# Mutating a minibinder against CheW

The target is the chemotaxis protein CheW from Saccharospirillaceae.

Target sequence: MAKQLSTQAATAQPTLLPTLLLPMQASQLLVPNVAMAELVAHQLPQRPAQSLPEWIQGFVQWRGESVPLVLYENYLGKRRGAESNDLRIAIMNSISDQYKGRFYGILIQGIPRMQKITEEELVTLAGVPSSGTLFEVDTPLGPADLPDLEALEAALGQALP

Starting binder sequence: MSEEEEIRRKRLEILRKIYSAAKAIMEKEAGEEKAEELREAVERDDDEAIDAFFERLYEKYPGLAGGLGPDAFRRNLEEVFEALYGIKVRRRR

Predicted structure:
Amino acid sequence: MAKQLSTQAATAQPTLLPTLLLPMQASQLLVPNVAMAELVAHQLPQRPAQSLPEWIQGFVQWRGESVPLVLYENYLGKRRGAESNDLRIAIMNSISDQYKGRFYGILIQGIPRMQKITEEELVTLAGVPSSGTLFEVDTPLGPADLPDLEALEAALGQALP
Amino acid sequence: MSEEEEIRRKRLEILRKIYSAAKAIMEKEAGEEKAEELREAVERDDDEAIDAFFERLYEKYPGLAGGLGPDAFRRNLEEVFEALYGIKVRRRR
Repeated sequence: MAKQLSTQAATAQPTLLPTLLLPMQASQLLVPNVAMAELVAHQLPQRPAQSLPEWIQGFVQWRGESVPLVLYENYLGKRRGAESNDLRIAIMNSISDQYKGRFYGILIQGIPRMQKITEEELVTLAGVPSSGTLFEVDTPLGPADLPDLEALEAALGQALP
Repeated sequence: MSEEEEIRRKRLEILRKIYSAAKAIMEKEAGEEKAEELREAVERDDDEAIDAFFERLYEKYPGLAGGLGPDAFRRNLEEVFEALYGIKVRRRR
């Protein structure tokens, strides 16, 4: 096989991965920039006649597609409080094949903040992360949860066969 | 394991998860074949090929382009290609 990242790449400087902090009601989610396909204005979702779990609020239209809208706090089993004045939908790229759609929405409470992150800037928070969260981390822009997006997508796949 | 070693181990786990998620998305939309295409253009210092690469990516892959203008899209993807594949798109002239 041809060398990928040849000797030159092996000595390449550490790189900063661009990330987004998605504002949630009581926390923020840390995701890579490419995980969000588009930030769009809030749209009242349509609920089909079929039964959906409470954490799937319904479907929104995006670029001609019907996209499920996730209430992420409810997905984690948490109650949701009052919405912010600046609701948005983060249209997410799926990272797995367990959910057949390519995209899903997460209801967020404002405009994501961009952050380039390096190894030294991460400090894990003490304790065991709750189910659905891979890590709870401290970042220069505040504490954040690294979501288990594969688990979320598996749950979407089961709810939307 | 010392406290310092454990802290570093957890940091690396976090970084691996973030990078893995980014890579999974890029493999669906651009993949290693596109990364090699960009690498070759960069190694040749072929500004026209680099510009054309990002223009095609912008037009063809809505999951990477959604809502961003072409300049913001390109800046975002240049950083991602560097982080994931070690490809550094240098100064433009």

Every structure and binding outcome here is computed rather than measured.

## Helix 1 and the central loop

Is the Y19L/G63Q/G67N mutant predicted to be less sticky than the starting baseline?

Result: Yes, far less. Binder Y19, on helix 1, originally touches target L17 and hydrogen-bonds to target T15's backbone. In the binder's loop, G63's backbone bonds to target N93 and G67 grazes target E38. No reliable complex emerges to show which change matters.

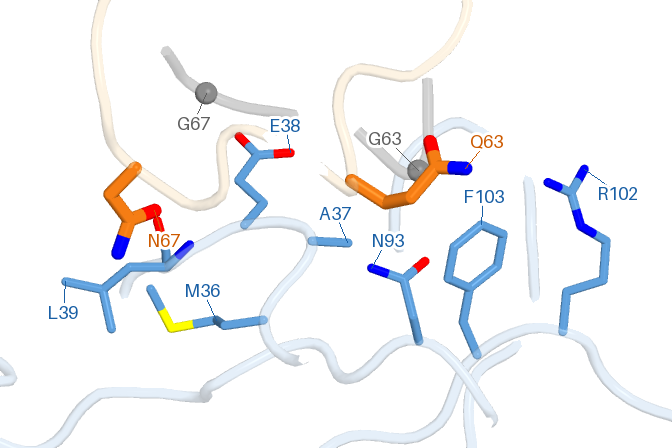
G63Q/G67N is overlaid on the baseline pose near target E38 and N93, with old side chains gray, new ones orange and target residues blue. Each close-up shows one of several predicted models, with close polar atoms joined by dashes; the text goes by what most predictions agree on, which may be fewer bonds.

Is K17D/E32I predicted to be affinity-enhancing, affinity-reducing or neutral?

Result: Strongly affinity-reducing, with docking uncertain. Binder K17 rests against target L134, which a short aspartate may reach poorly. Binder E32, on helix 2, has no steady target contact, but replacing it could matter indirectly.

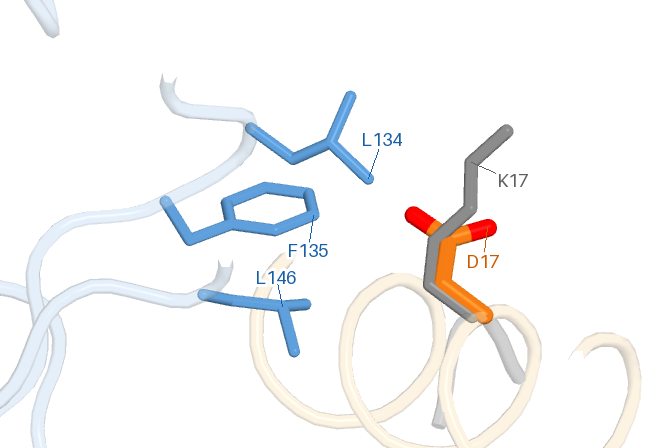
K17D is shown near target L134 and F135.

Is the computed effect of R8H/K17F/K28M on affinity positive, negative or null?

Result: Sharply negative, leaving no dependable pose. Besides altering the contact with target L134, this replaces binder R8, salt-bridged to target E119, and binder K28, hydrogen-bonded to target S94 and S96. Methionine's side chain cannot donate those bonds.

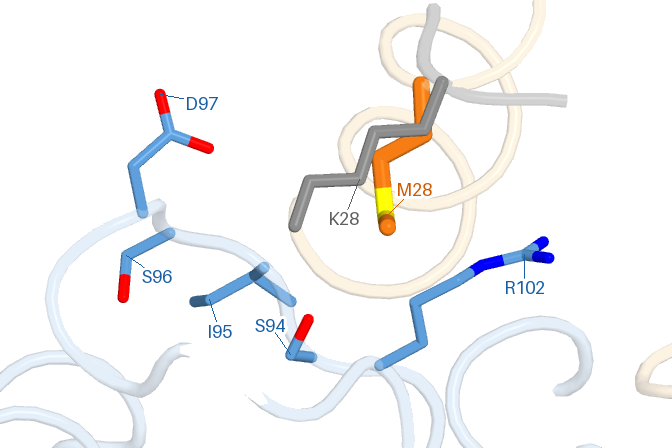
K28M is overlaid on the baseline pose beside target S94 and S96.

Does Y19L/A21E/V80G strengthen, weaken or preserve binding?

Result: It greatly weakens it, by this prediction, and placement becomes uncertain. Binder A21 nestles against target P32 and I95, a greasy spot that probably disfavors glutamate. Glycine removes binder V80's side chain from target V34 and may loosen helix 4.

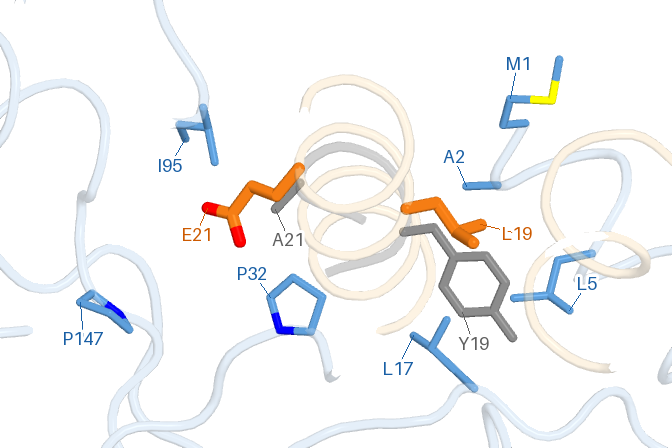
Y19L/A21E is shown with target L17, P32 and I95.

Is R11K/K17E/G63T expected to bind more tightly than the baseline?

Result: Yes, and it becomes the baseline. Binder T63 keeps the backbone bond to target N93 and adds packing against target A37, W62 and F103, while binder G66 gains a backbone bond to target M36. Binder K11 and E17 retain their predecessors' contacts, so filling space beside the loop is the likeliest benefit, though it is not isolated.

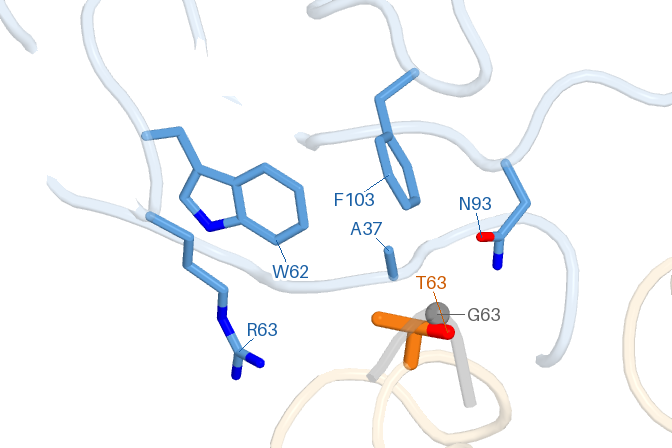
G63T is shown among target A37, W62, N93 and F103.

## Helices 1 and 4

Does K11R/Y85T make the modelled binder less sticky?

Result: Yes, much less, with no trustworthy pose. The contacts do not explain this: arginine at binder position 11 already meets target E119 and L122 in the starting design, and binder Y85 only brushes target Q8.

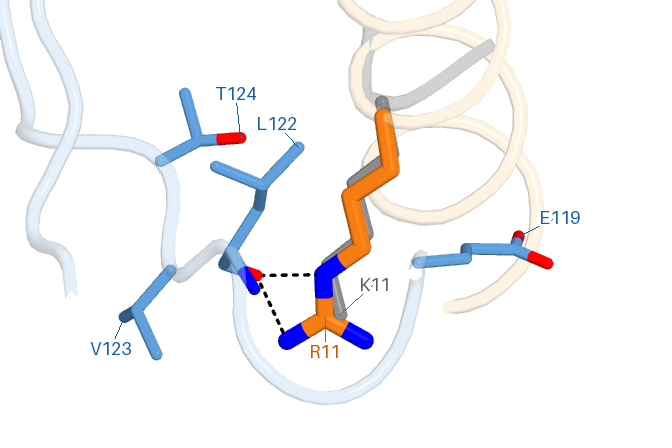
K11R is shown beside target E119 and L122.

Should K10I/Y19E be classed as enhancing, reducing or neutral for predicted affinity?

Result: About neutral, so the baseline stays. Binder I10 keeps target T124 and adds target F135. Binder E19 loses tyrosine's bond to target T15 and most contact with target L17, and the loop's bond to target M36 disappears. Gains and losses may cancel.

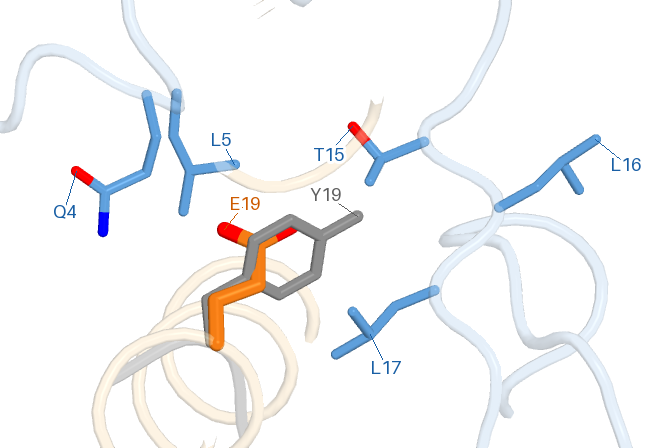
Y19E is shown near target T15 and L17.

Is the predicted effect of L12F/E13I/L84F positive, negative or null?

Result: Strongly negative, without a reliable complex. Binder L12 and E13 only skim target E119 and F135, respectively, while binder L84 lies against target L17. The bulkier phenylalanines may crowd the helices or the interface.

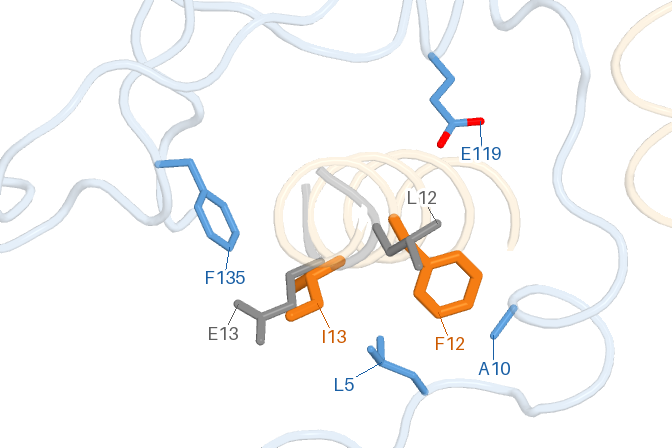
L12F/E13I is shown with target E119 and F135.

Is K28E/E79I/E82D expected to strengthen, weaken or preserve binding?

Result: Weaken it severely, leaving docking unresolved. Glutamate cannot replace binder K28 as a donor to target S94 and S96. On helix 4, E79I removes the charge paired with target K116, and E82D shortens a side chain touching target T15. Any could contribute.

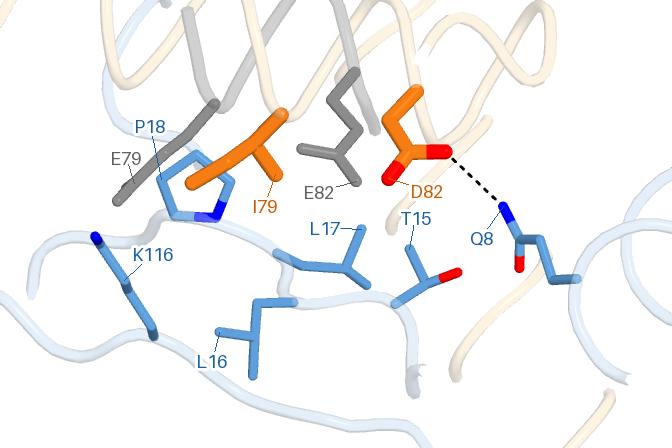
E79I/E82D is shown near target T15, P18 and K116.

Does Y19S/K28S/G86Q bind more tightly than the baseline in the prediction?

Result: No, far more weakly, and its placement is unreliable. Serine is probably too short to reach target L17 from binder position 19, or target S94 and S96 from 28. Binder G86 scarcely meets target Q8. Since Y19E is tolerated, suspicion leans toward losing K28.

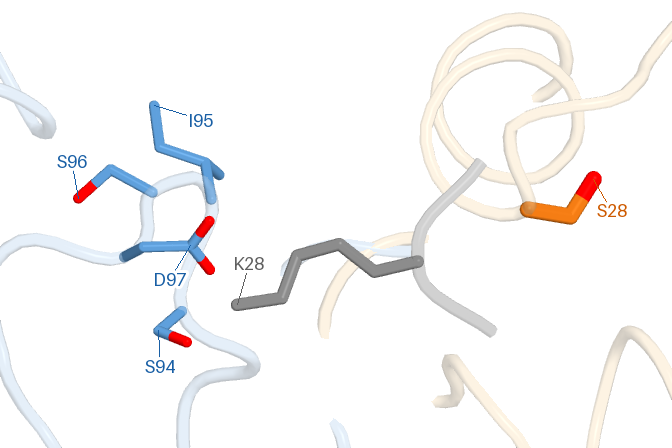
K28S is overlaid on the baseline pose near target S94 and S96.

## The central loop and its flanking helices

Is E17H/L64H/Y85M predicted to be less sticky?

Result: Yes, far less, with no convincing pose. Binder E17 contacts target L134, while binder L64 only grazes target N33 and V34, and Y85 is similarly peripheral. A polar histidine at 64 might disturb the loop's packing, but the contacts settle little.

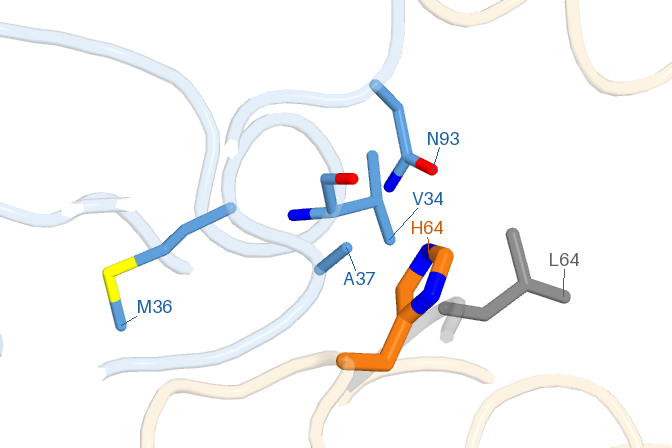
L64H is overlaid on the baseline pose near target V34 and M36.

Is R8K/T63Q/E79L computed to be affinity-enhancing, affinity-reducing or neutral?

Result: Affinity-enhancing, and all three mutations carry forward. Binder Q63 keeps the backbone bond to target N93 and lies against target N93 and F103, giving up A37 and W62. Binder L79 retains packing with target P18 and K116, whose ring and hydrocarbon stem plausibly suit leucine.

Salt bridges to target E119 and K116 vanish, as do the bond to target M36 and binder V80's contact with target V34, so the contacts do not readily explain the gain. Q63 is evidently acceptable here, despite appearing in the first mutant.

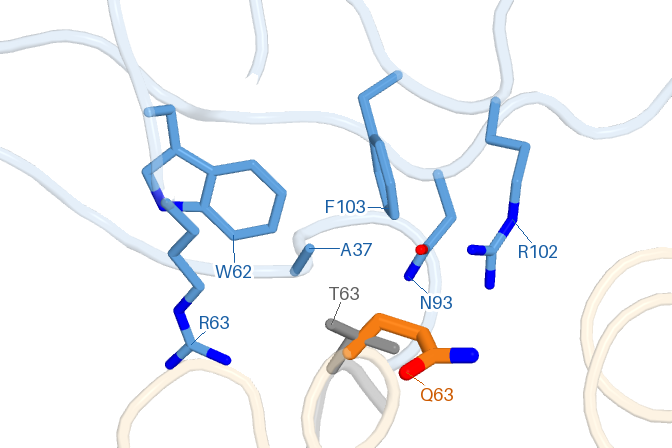
T63Q is shown beside target N93 and F103.

## The hydrophobic face and its rim

Is the modelled effect of L12A/Y19L on affinity positive, negative or null?

Result: Positive, giving a new baseline. Binder L19 touches target L17 as tyrosine does, and binder A12 remains marginal. Binder I18 gains target L17 while binder A22 loses it, and target L122 loses its bond from binder K11 and its contact with binder L15. Tyrosine's bond to target T15 is already absent beforehand, so leucine may supply all the packing needed.

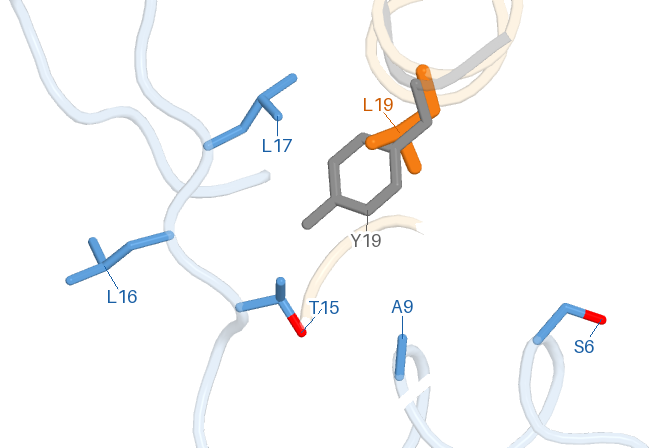
Y19L is shown near target T15 and L17.

Does R75E/V80T strengthen, weaken or preserve binding?

Result: It strengthens it, by this prediction, and both mutations are kept. On helix 4, R75 has no steady target partner, whereas E75 forms a salt bridge with target K116. Binder T80 touches target P18 less than valine does, and binder A21 picks up target I95. The new charge pair is a plausible cause, though neither mutation is tested alone.

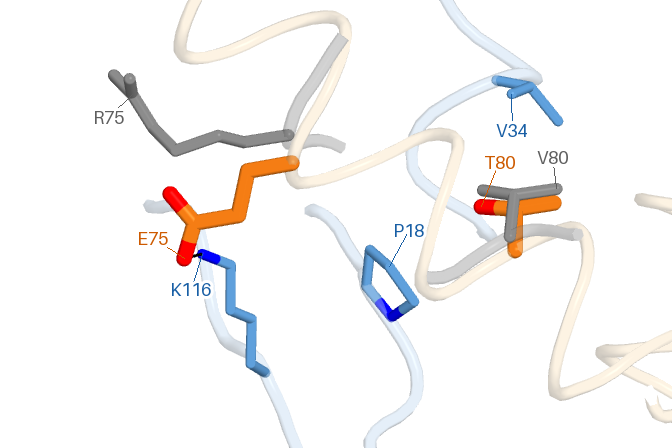
R75E/V80T is shown with target P18, V34 and K116.

Is I25Y/L79Y predicted to bind more tightly than the baseline?

Result: No, more weakly. Binder Y25 keeps target V34, A35, N93 and I95 and adds P32, while binder Y79 keeps target L16, P18 and K116. Other helix 1 contacts appear, but binder K11 loses its salt bridge to target E120 and binder I18 loses target L30. The larger rings may shift the helix.

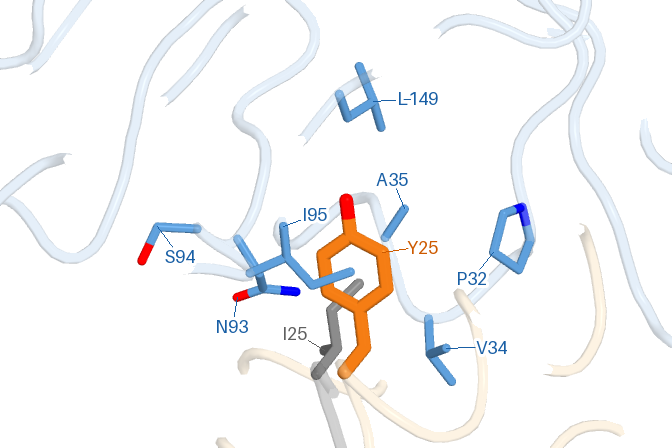
I25Y is shown among target P32, V34, A35, N93 and I95.

Is A12V/I25K expected to make the binder less sticky?

Result: Yes, far less, with no credible docking. Binder position 12 hardly touches the target, so the likelier problem is replacing I25 with a charge amid the nonpolar target residues V34, A35 and I95.

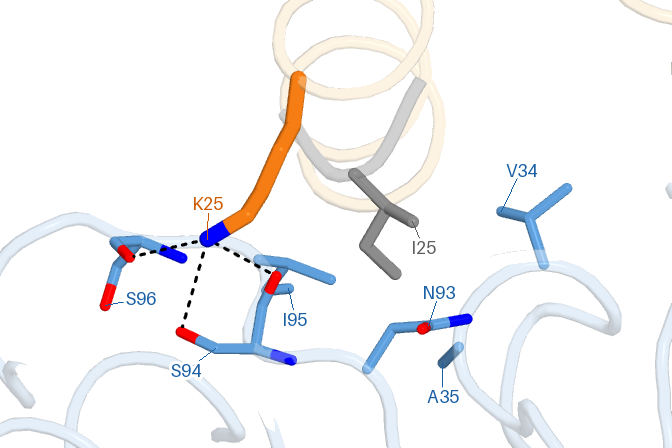
I25K is shown near target V34, A35 and I95.

## The whole interface

The best design carries R8K/R11K/L12A/K17E/Y19L/G63Q/R75E/E79L/V80T. It is predicted to bind far better than the start, with a confidently modelled interface.

Final binder sequence: MSEEEEIKRKKAEILREILSAAKAIMEKEAGEEKAEELREAVERDDDEAIDAFFERLYEKYPQLAGGLGPDAFRENLELTFEALYGIKVRRRR

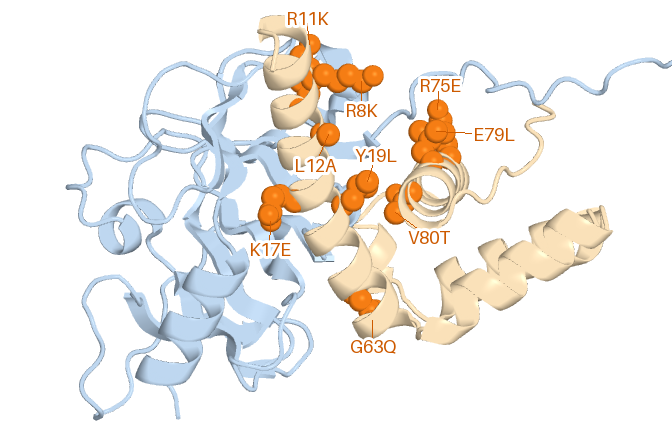
The final complex shows the target in pale blue and the binder in pale orange, with mutated side chains as orange spheres.

The predictions favor a nonpolar stripe on helix 1. Binder I14, I18 and L19 cover target L17, L30, L122, F135 and neighbors, while binder A21, A22 and I25 fit around target P32, V34 and I95. Polar residues flank this stripe: binder K11 pairs with target E120, binder K28 with target S94, S96 and D97, and binder E29 with target R102.

Elsewhere, they favor threonine or glutamine at binder position 63, against target F103 with the backbone bond to target N93 intact. On helix 4, they favor leucine at 79 against target P18 and glutamate at 75 opposite target K116.

They disfavor replacing binder K28, placing charge at 21 or 25, and installing tyrosines at 25 and 79 together. Because every mutant combines changes, these preferences for individual positions remain inferences.